Sequence changes in a minibinder against TsaE

The binder covered an exposed β-strand edge and the adjoining hydrophobic, helix-lined surface of the tRNA threonylcarbamoyladenosine biosynthesis protein TsaE from Alphaproteobacteria. All structures and binding outcomes described here were computed, not measured.

Target sequence: MVSPPPLPRPPHTATDRGGGARARRARPGDVFALEGDLGTGKTALARAFVRALAGPDEDVPSPTFTLVQLYDADPGTIWHFDLYRLEKPEDALELGVEDAFAEGISLIEWPDRLGPWLPRDRLTVALSAGDADGSRHAVLTGGPDWARRLQTLGESLS

Starting binder, 73 residues: MSKLKFKQRIELENGKPIIIIDVKKKSKDGELEPYPKVVARKLPSGDIELSFEISKEDIEAVADILLEILKNN

In silico complex, binder last:
Amino acid sequence: MVSPPPLPRPPHTATDRGGGARARRARPGDVFALEGDLGTGKTALARAFVRALAGPDEDVPSPTFTLVQLYDADPGTIWHFDLYRLEKPEDALELGVEDAFAEGISLIEWPDRLGPWLPRDRLTVALSAGDADGSRHAVLTGGPDWARRLQTLGESLS
Amino acid sequence: MSKLKFKQRIELENGKPIIIIDVKKKSKDGELEPYPKVVARKLPSGDIELSFEISKEDIEAVADILLEILKNN
Repeated sequence: MVSPPPLPRPPHTATDRGGGARARRARPGDVFALEGDLGTGKTALARAFVRALAGPDEDVPSPTFTLVQLYDADPGTIWHFDLYRLEKPEDALELGVEDAFAEGISLIEWPDRLGPWLPRDRLTVALSAGDADGSRHAVLTGGPDWARRLQTLGESLS
Repeated sequence: MSKLKFKQRIELENGKPIIIIDVKKKSKDGELEPYPKVVARKLPSGDIELSFEISKEDIEAVADILLEILKNN
């Protein structure tokens, strides 16, 4: 028996807004694993990402108690996870990770809490204190499939 | 409207190719100015790694990089 999560979720109309069939496409969606200690900027990064896609006025609080928050956007539903309080990896199933990874765009804070449920095909963004005062060191790591996507990054300047 | 402009080039580091991504950020005056150089390396595992250092006030630049990757597949 699966208890409903204690998490606030958008009304199901948010997941039905684009039509249930479209929101549940068979292809996996992009996963961004956000790593770093408290205060390194993970939530600020997630907020900037969500606001750019879903609107500049979105309040994007860290879902520290809810563990997940959804936002409707043009490329698809954005799933913002903060898994600091996740007790066991399998508890993530109640948060909807299967739907998020299949069809949505996932921003995952504290991704190591997912253990084996963390998709292999992900982009990891690691934030840490930089050498200069007030700076951050950012390291993005992806597998070979991500290498192709990263190669197109420079073409946005042409 | 994109706040960042990106351009790739290849350089040699001790005989090994690395990818440099030049990032330019619009200033409040609207001019493009250089931002910290992004270094892309292919790791022995086959993974790719991009690294750079930014001020914490410019965390939006990391988000803009992610958004550009998303738009391009």

Binder strand 5 paired with the target backbone from R136 to G142, while binder helix 1 lay against target L45, F49 and their neighbours. Each trial modified the baseline, meaning the best design up to that point. Residues below belong to the binder unless identified as the target's.

Trial 1. Given F52H, E53H and K56V, the model expected greatly diminished binding. In strand 5, F52 had rested on target A138 and L140, and E53 had hydrogen-bonded to target S135; loop residue K56 had lain against target R136. The variant could not be placed reliably, so its contacts were unknown, and no single change could be blamed.

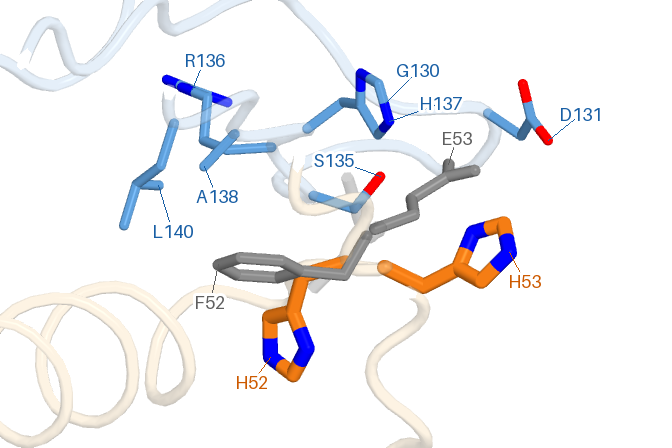
E53H and F52H near target S135, A138 and L140, with old side chains in gray, new ones in orange and target residues in blue. These views use one predicted model apiece and draw its polar contacts as dashes; a bond that most other predictions lack is treated as absent in the text.

Trial 2. K5D, compared with the baseline, was predicted to bind equivalently. The strand 1 lysine had leaned on target L157, which the shorter aspartate hardly reached, suggesting that this contact mattered little.

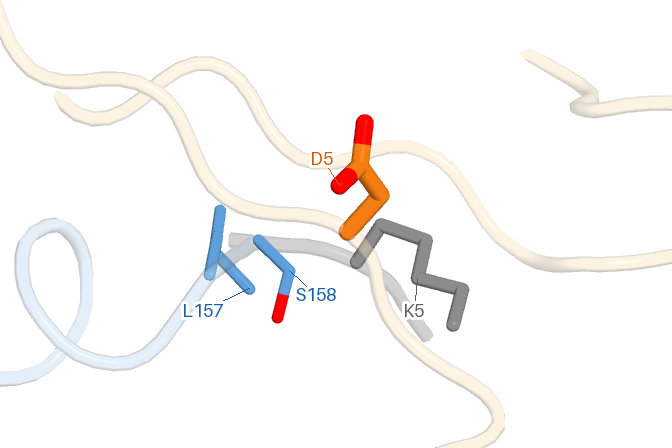
K5D beside target L157 and S158.

Trial 3. When E49K, F52M and E68N were applied, predicted binding stayed flat. Position 49 still met target V139 despite the charge reversal, and N68 in the helix added a hydrogen bond to target S156. M52 retained the backbone pairing with target A138 but lost target L140. Either flexible methionine was an adequate substitute or the other changes offset its cost.

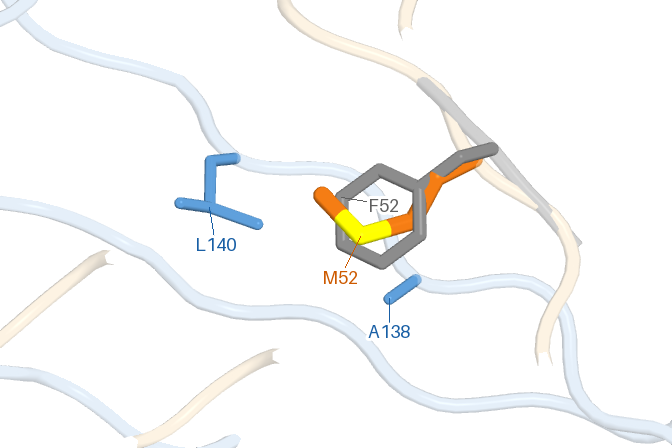
F52M beside target A138 and L140.

Trial 4. Given K5E, the model expected essentially unaltered binding. Like aspartate, glutamate only grazed target L157, again implying that the lysine was dispensable.

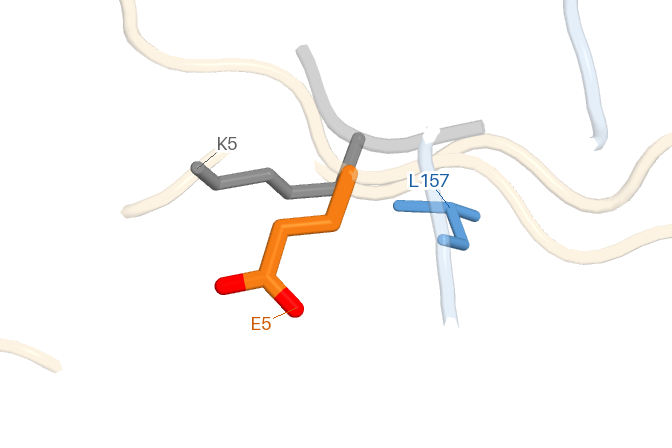
K5E beside target L157.

Trial 5. I48G, E60I and A63L together were predicted to bind worse than the baseline. G48 preserved the strand 5 backbone bond to target G142 but gave up packing against target A147 and L150. In the helix, position 60 remained peripheral and L63 met target A48 and F49 as alanine had. Lost hydrophobic packing and a more flexible strand were plausible causes, although I48G was not tested alone.

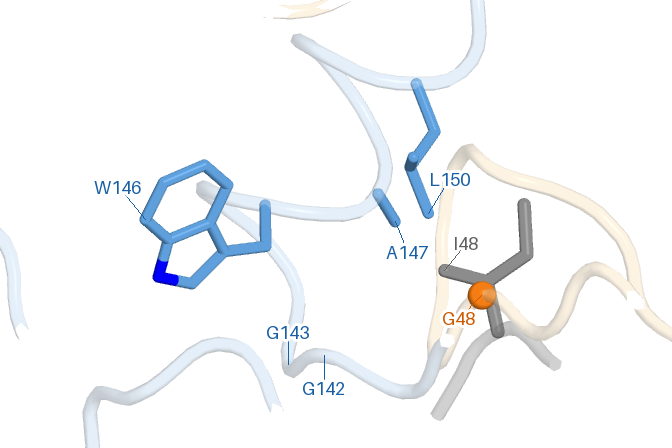
I48G near target G142, A147 and L150.

Trial 6. With K7E, G46A and I59Y applied, predicted binding went down. E7 largely withdrew from target L157, and A46 only brushed target A147. In the helix, Y59 kept target A44 and L45, lost target L127 and hydrogen-bonded to the backbone of target T40. L66 also lost target L45 and V125, so the bulky ring may have unseated the helix.

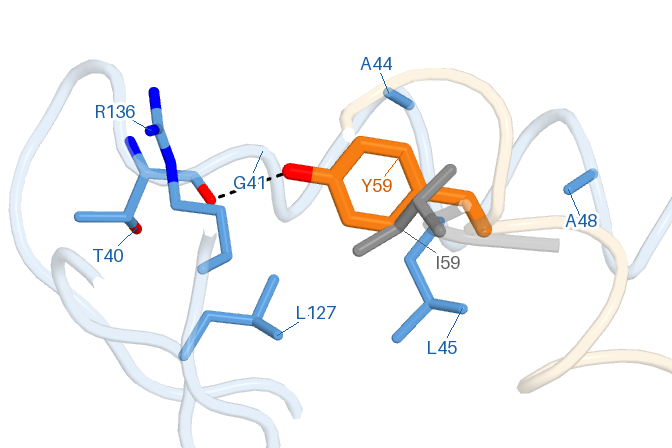
I59Y among target T40, A44, L45 and L127.

Trial 7. Given K71Y, the model expected improved binding. Near the end of the helix, the lysine had made no lasting contact, whereas tyrosine settled against target R24, R25, A26, L53 and P75. E68 also gained a salt bridge to target R24. The ring probably helped by burying unused surface and removing a positive charge beside the arginines. This variant became the baseline.

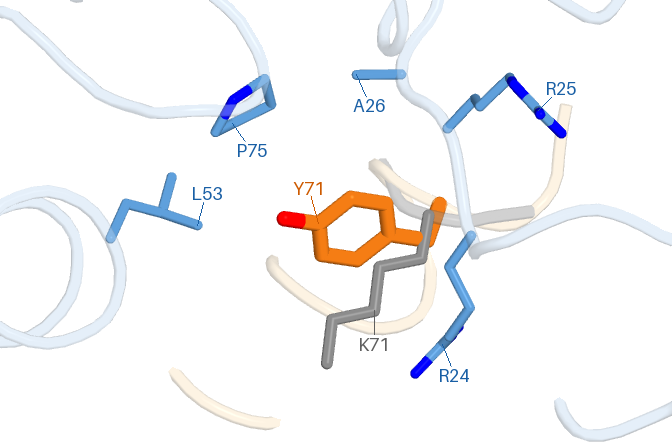
K71Y among target R24, R25, A26, L53 and P75.

Trial 8. F52D, E53M and L67I, set against the new baseline, gave worse predicted binding. D52 lost target A138 and L140, and M53 exchanged hydrogen bonds to target D131 and S135 for packing against target R136 and A138. I67 kept leucine's partners, target F49 and L53. The backbone bonds of I48 and L50 also disappeared, consistent with a charge at a hydrophobic site loosening the strand pairing.

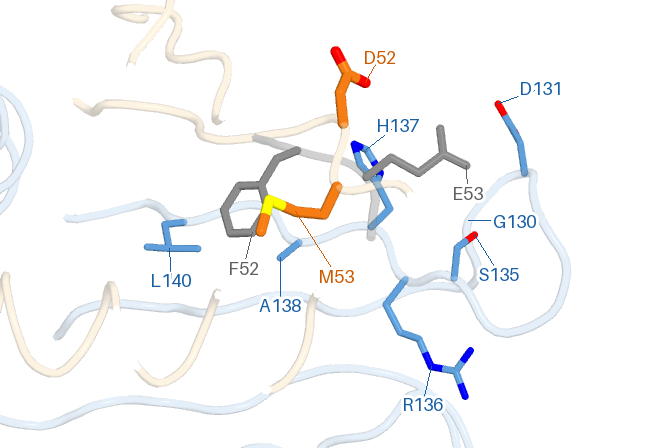
E53M and F52D near target S135, R136, A138 and L140.

Trial 9. When L70M was applied, predicted binding stayed level. At this helix position, methionine retained target A26, F32 and I105 and traded target D30 for target L53, apparently an even exchange between similar hydrophobic side chains.

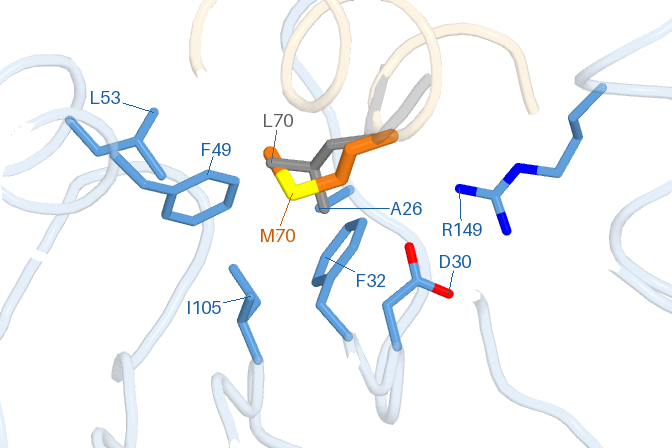
L70M among target A26, D30, F32, L53 and I105.

Trial 10. Given S51F, the model expected diminished binding. The strand 5 serine had scarcely touched the target, while phenylalanine lay against target H137 and V139. No contact was lost, so the contacts did not explain the decline.

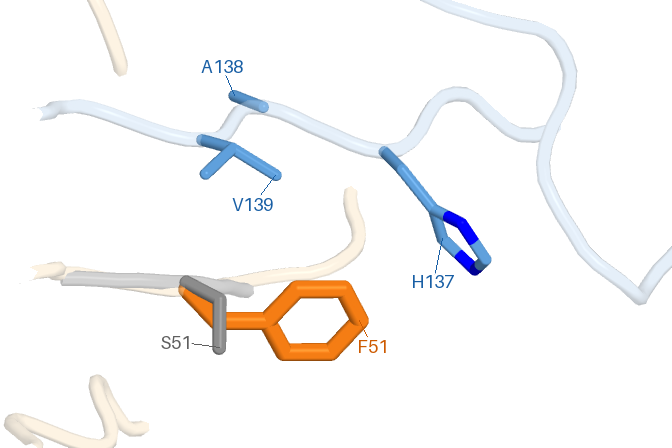
S51F beside target H137, A138 and V139.

Trial 11. E53S was computed to be about equivalent to the baseline. Serine gave up hydrogen bonds to target D131 and S135 and formed one to target H137. Relief of charge repulsion with target D131 may have balanced the loss.

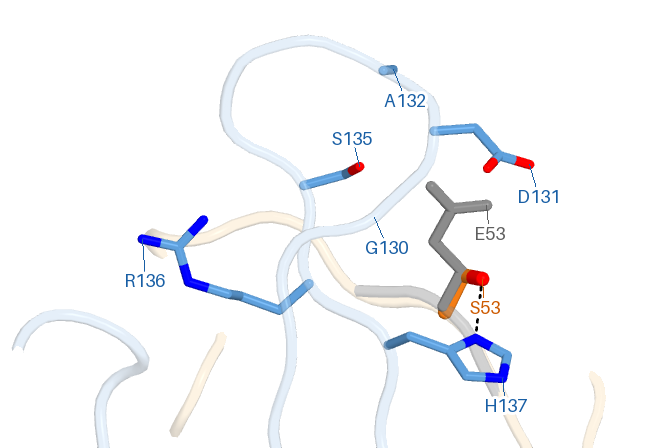
E53S near target D131, S135 and H137.

Trial 12. With L66I, L67R and L70V applied to the helix, predicted binding stayed flat. I66 kept target F49 and L140 but lost target F32, L45 and V125. The smaller V70 left target A26 and I105 and lay against target F32 and W146. R67 left target F49 and bonded to the backbone of target A52, which, with new packing by I19 around target L153, may have compensated.

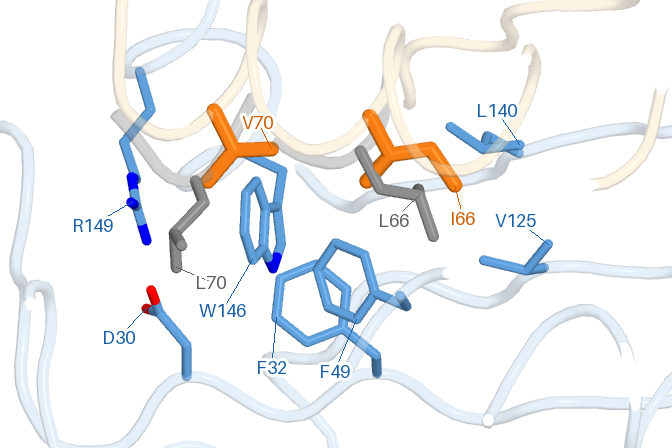
L70V and L66I among target F32, F49, L140 and W146.

Trial 13. Given F52V, the model expected greatly diminished binding. Valine kept the backbone bond and packing with target A138 but did not reach target L140. This isolated change pointed to a need for a large side chain here. Because M52 had also lost target L140 in trial 3 without a net penalty, overall filling of the site may have mattered more than that contact.

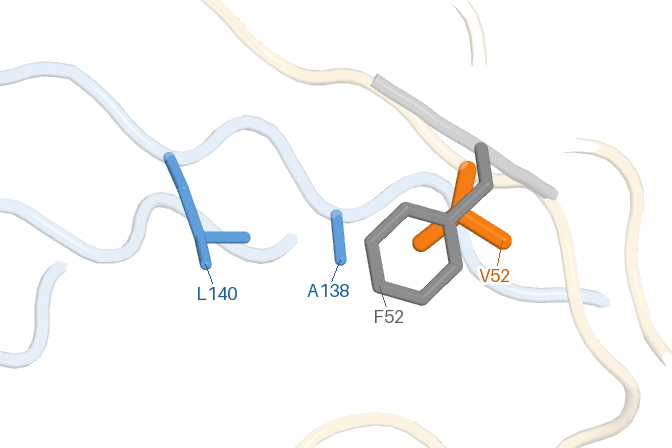
F52V beside target A138 and L140.

Trial 14. N73Q and the baseline were predicted to bind about equally. The terminal glutamine preserved asparagine's hydrogen bonds with target R25, R27 and R148, while its packing shifted from target R27 to target R25. Either amide seemed to suit this polar rim.

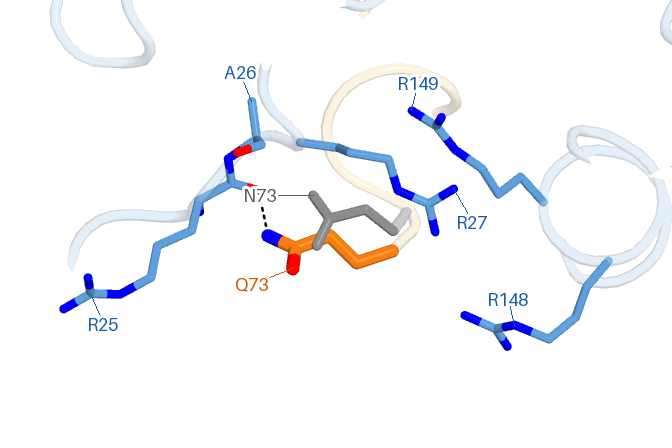
N73Q near target R25, R27 and R148.

Trial 15. When L50Y, F52L and L66M were applied, predicted binding fell sharply. All three side chains lost their packing against target L140, although the strand's backbone bonds persisted and Y50 gained a hydrogen bond to the backbone of target A147. A poorer fit in the hydrophobic centre was the likely cause, but the individual effects could not be separated.

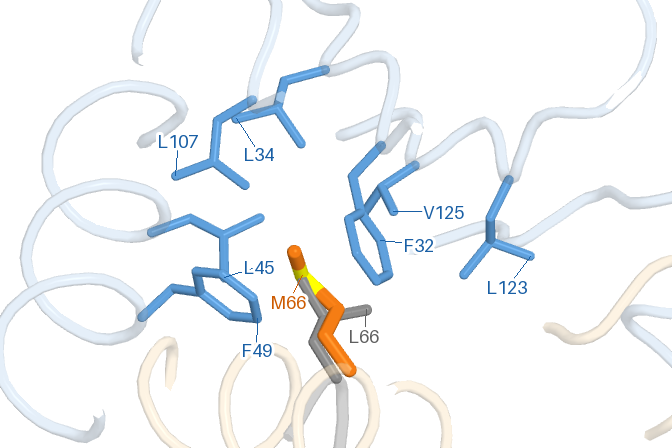
L66M among target F32, L45, F49 and V125.

Trial 16. Given A40R, E49Q and L70M, the model expected improved binding. From strand 4, where alanine had made no stable contact, R40 reached the backbone of target L150 and Q151 and formed hydrogen bonds. Q49 still met target V139, and M70 kept target A26, F32 and I105. Arginine suits the free carbonyls at a helix end, and L70M alone had been neutral, making R40 a plausible but unproven source of the gain. All three changes entered the baseline.

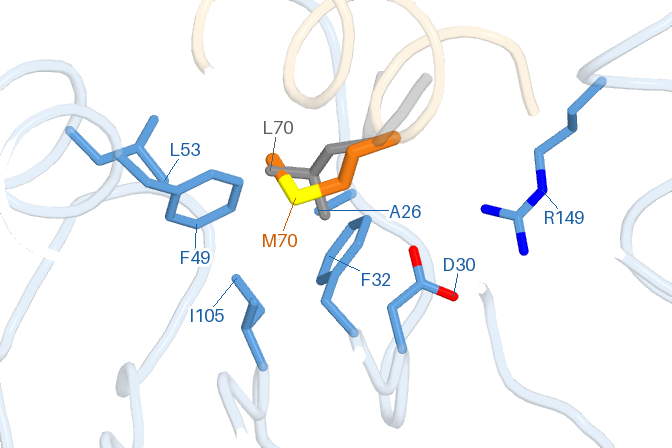
L70M near target A26, F32 and I105.

Trial 17. F6L, I54V and L67I were predicted to bind better than that baseline. L6 in strand 1 kept target L153 but lost target G154. V54 retained the backbone bond to target R136 without the former packing, and I67 still met target F49 and L53. Meanwhile Q8 gained hydrogen bonds to the backbone of target Q151 and L153, V62 reached target A138, and R40 lost its bond to target L150. Trimmer side chains may have let the binder settle more favourably, though none was tested alone. All three changes were kept.

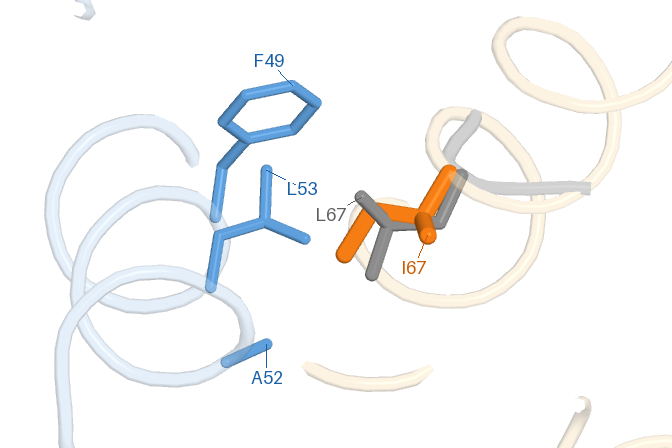
L67I beside target F49, A52 and L53.

The best design came from trial 17 and carried F6L, A40R, E49Q, I54V, L67I, L70M and K71Y. It was predicted to bind far better than the starting design, with a confidently modelled interface.

Final sequence: MSKLKLKQRIELENGKPIIIIDVKKKSKDGELEPYPKVVRRKLPSGDIQLSFEVSKEDIEAVADILIEIMYNN

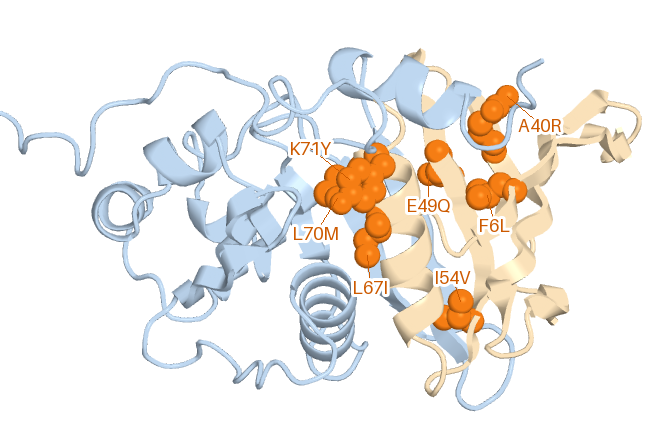
The final complex, with the target in pale blue, the binder in pale orange and side chains that differ from the start as orange spheres.

Overall, the predictions favoured a binder that paired with the target's strand edge through positions 48, 50, 52 and 54, with hydrophobic I48, L50 and especially F52 covering target A138, L140 and L150. In the helix, they favoured aliphatic side chains at 59, 66, 67 and 70 against target F32, L45, F49 and L53, with some latitude at the latter three binder positions. Tyrosine at 71, beside target R24 to A26, was the only gain traced to a single change. Hydrogen-bond donors at 8 and 40, directed at the backbone around target Q151, accompanied the other gains, while positions 5, 49, 53 and 73 tolerated polar substitutions. The predictions disfavoured valine at 52 and phenylalanine at 51. They also disfavoured combinations containing histidine, aspartate or leucine at 52, glycine at 48, or tyrosine at 50 or 59.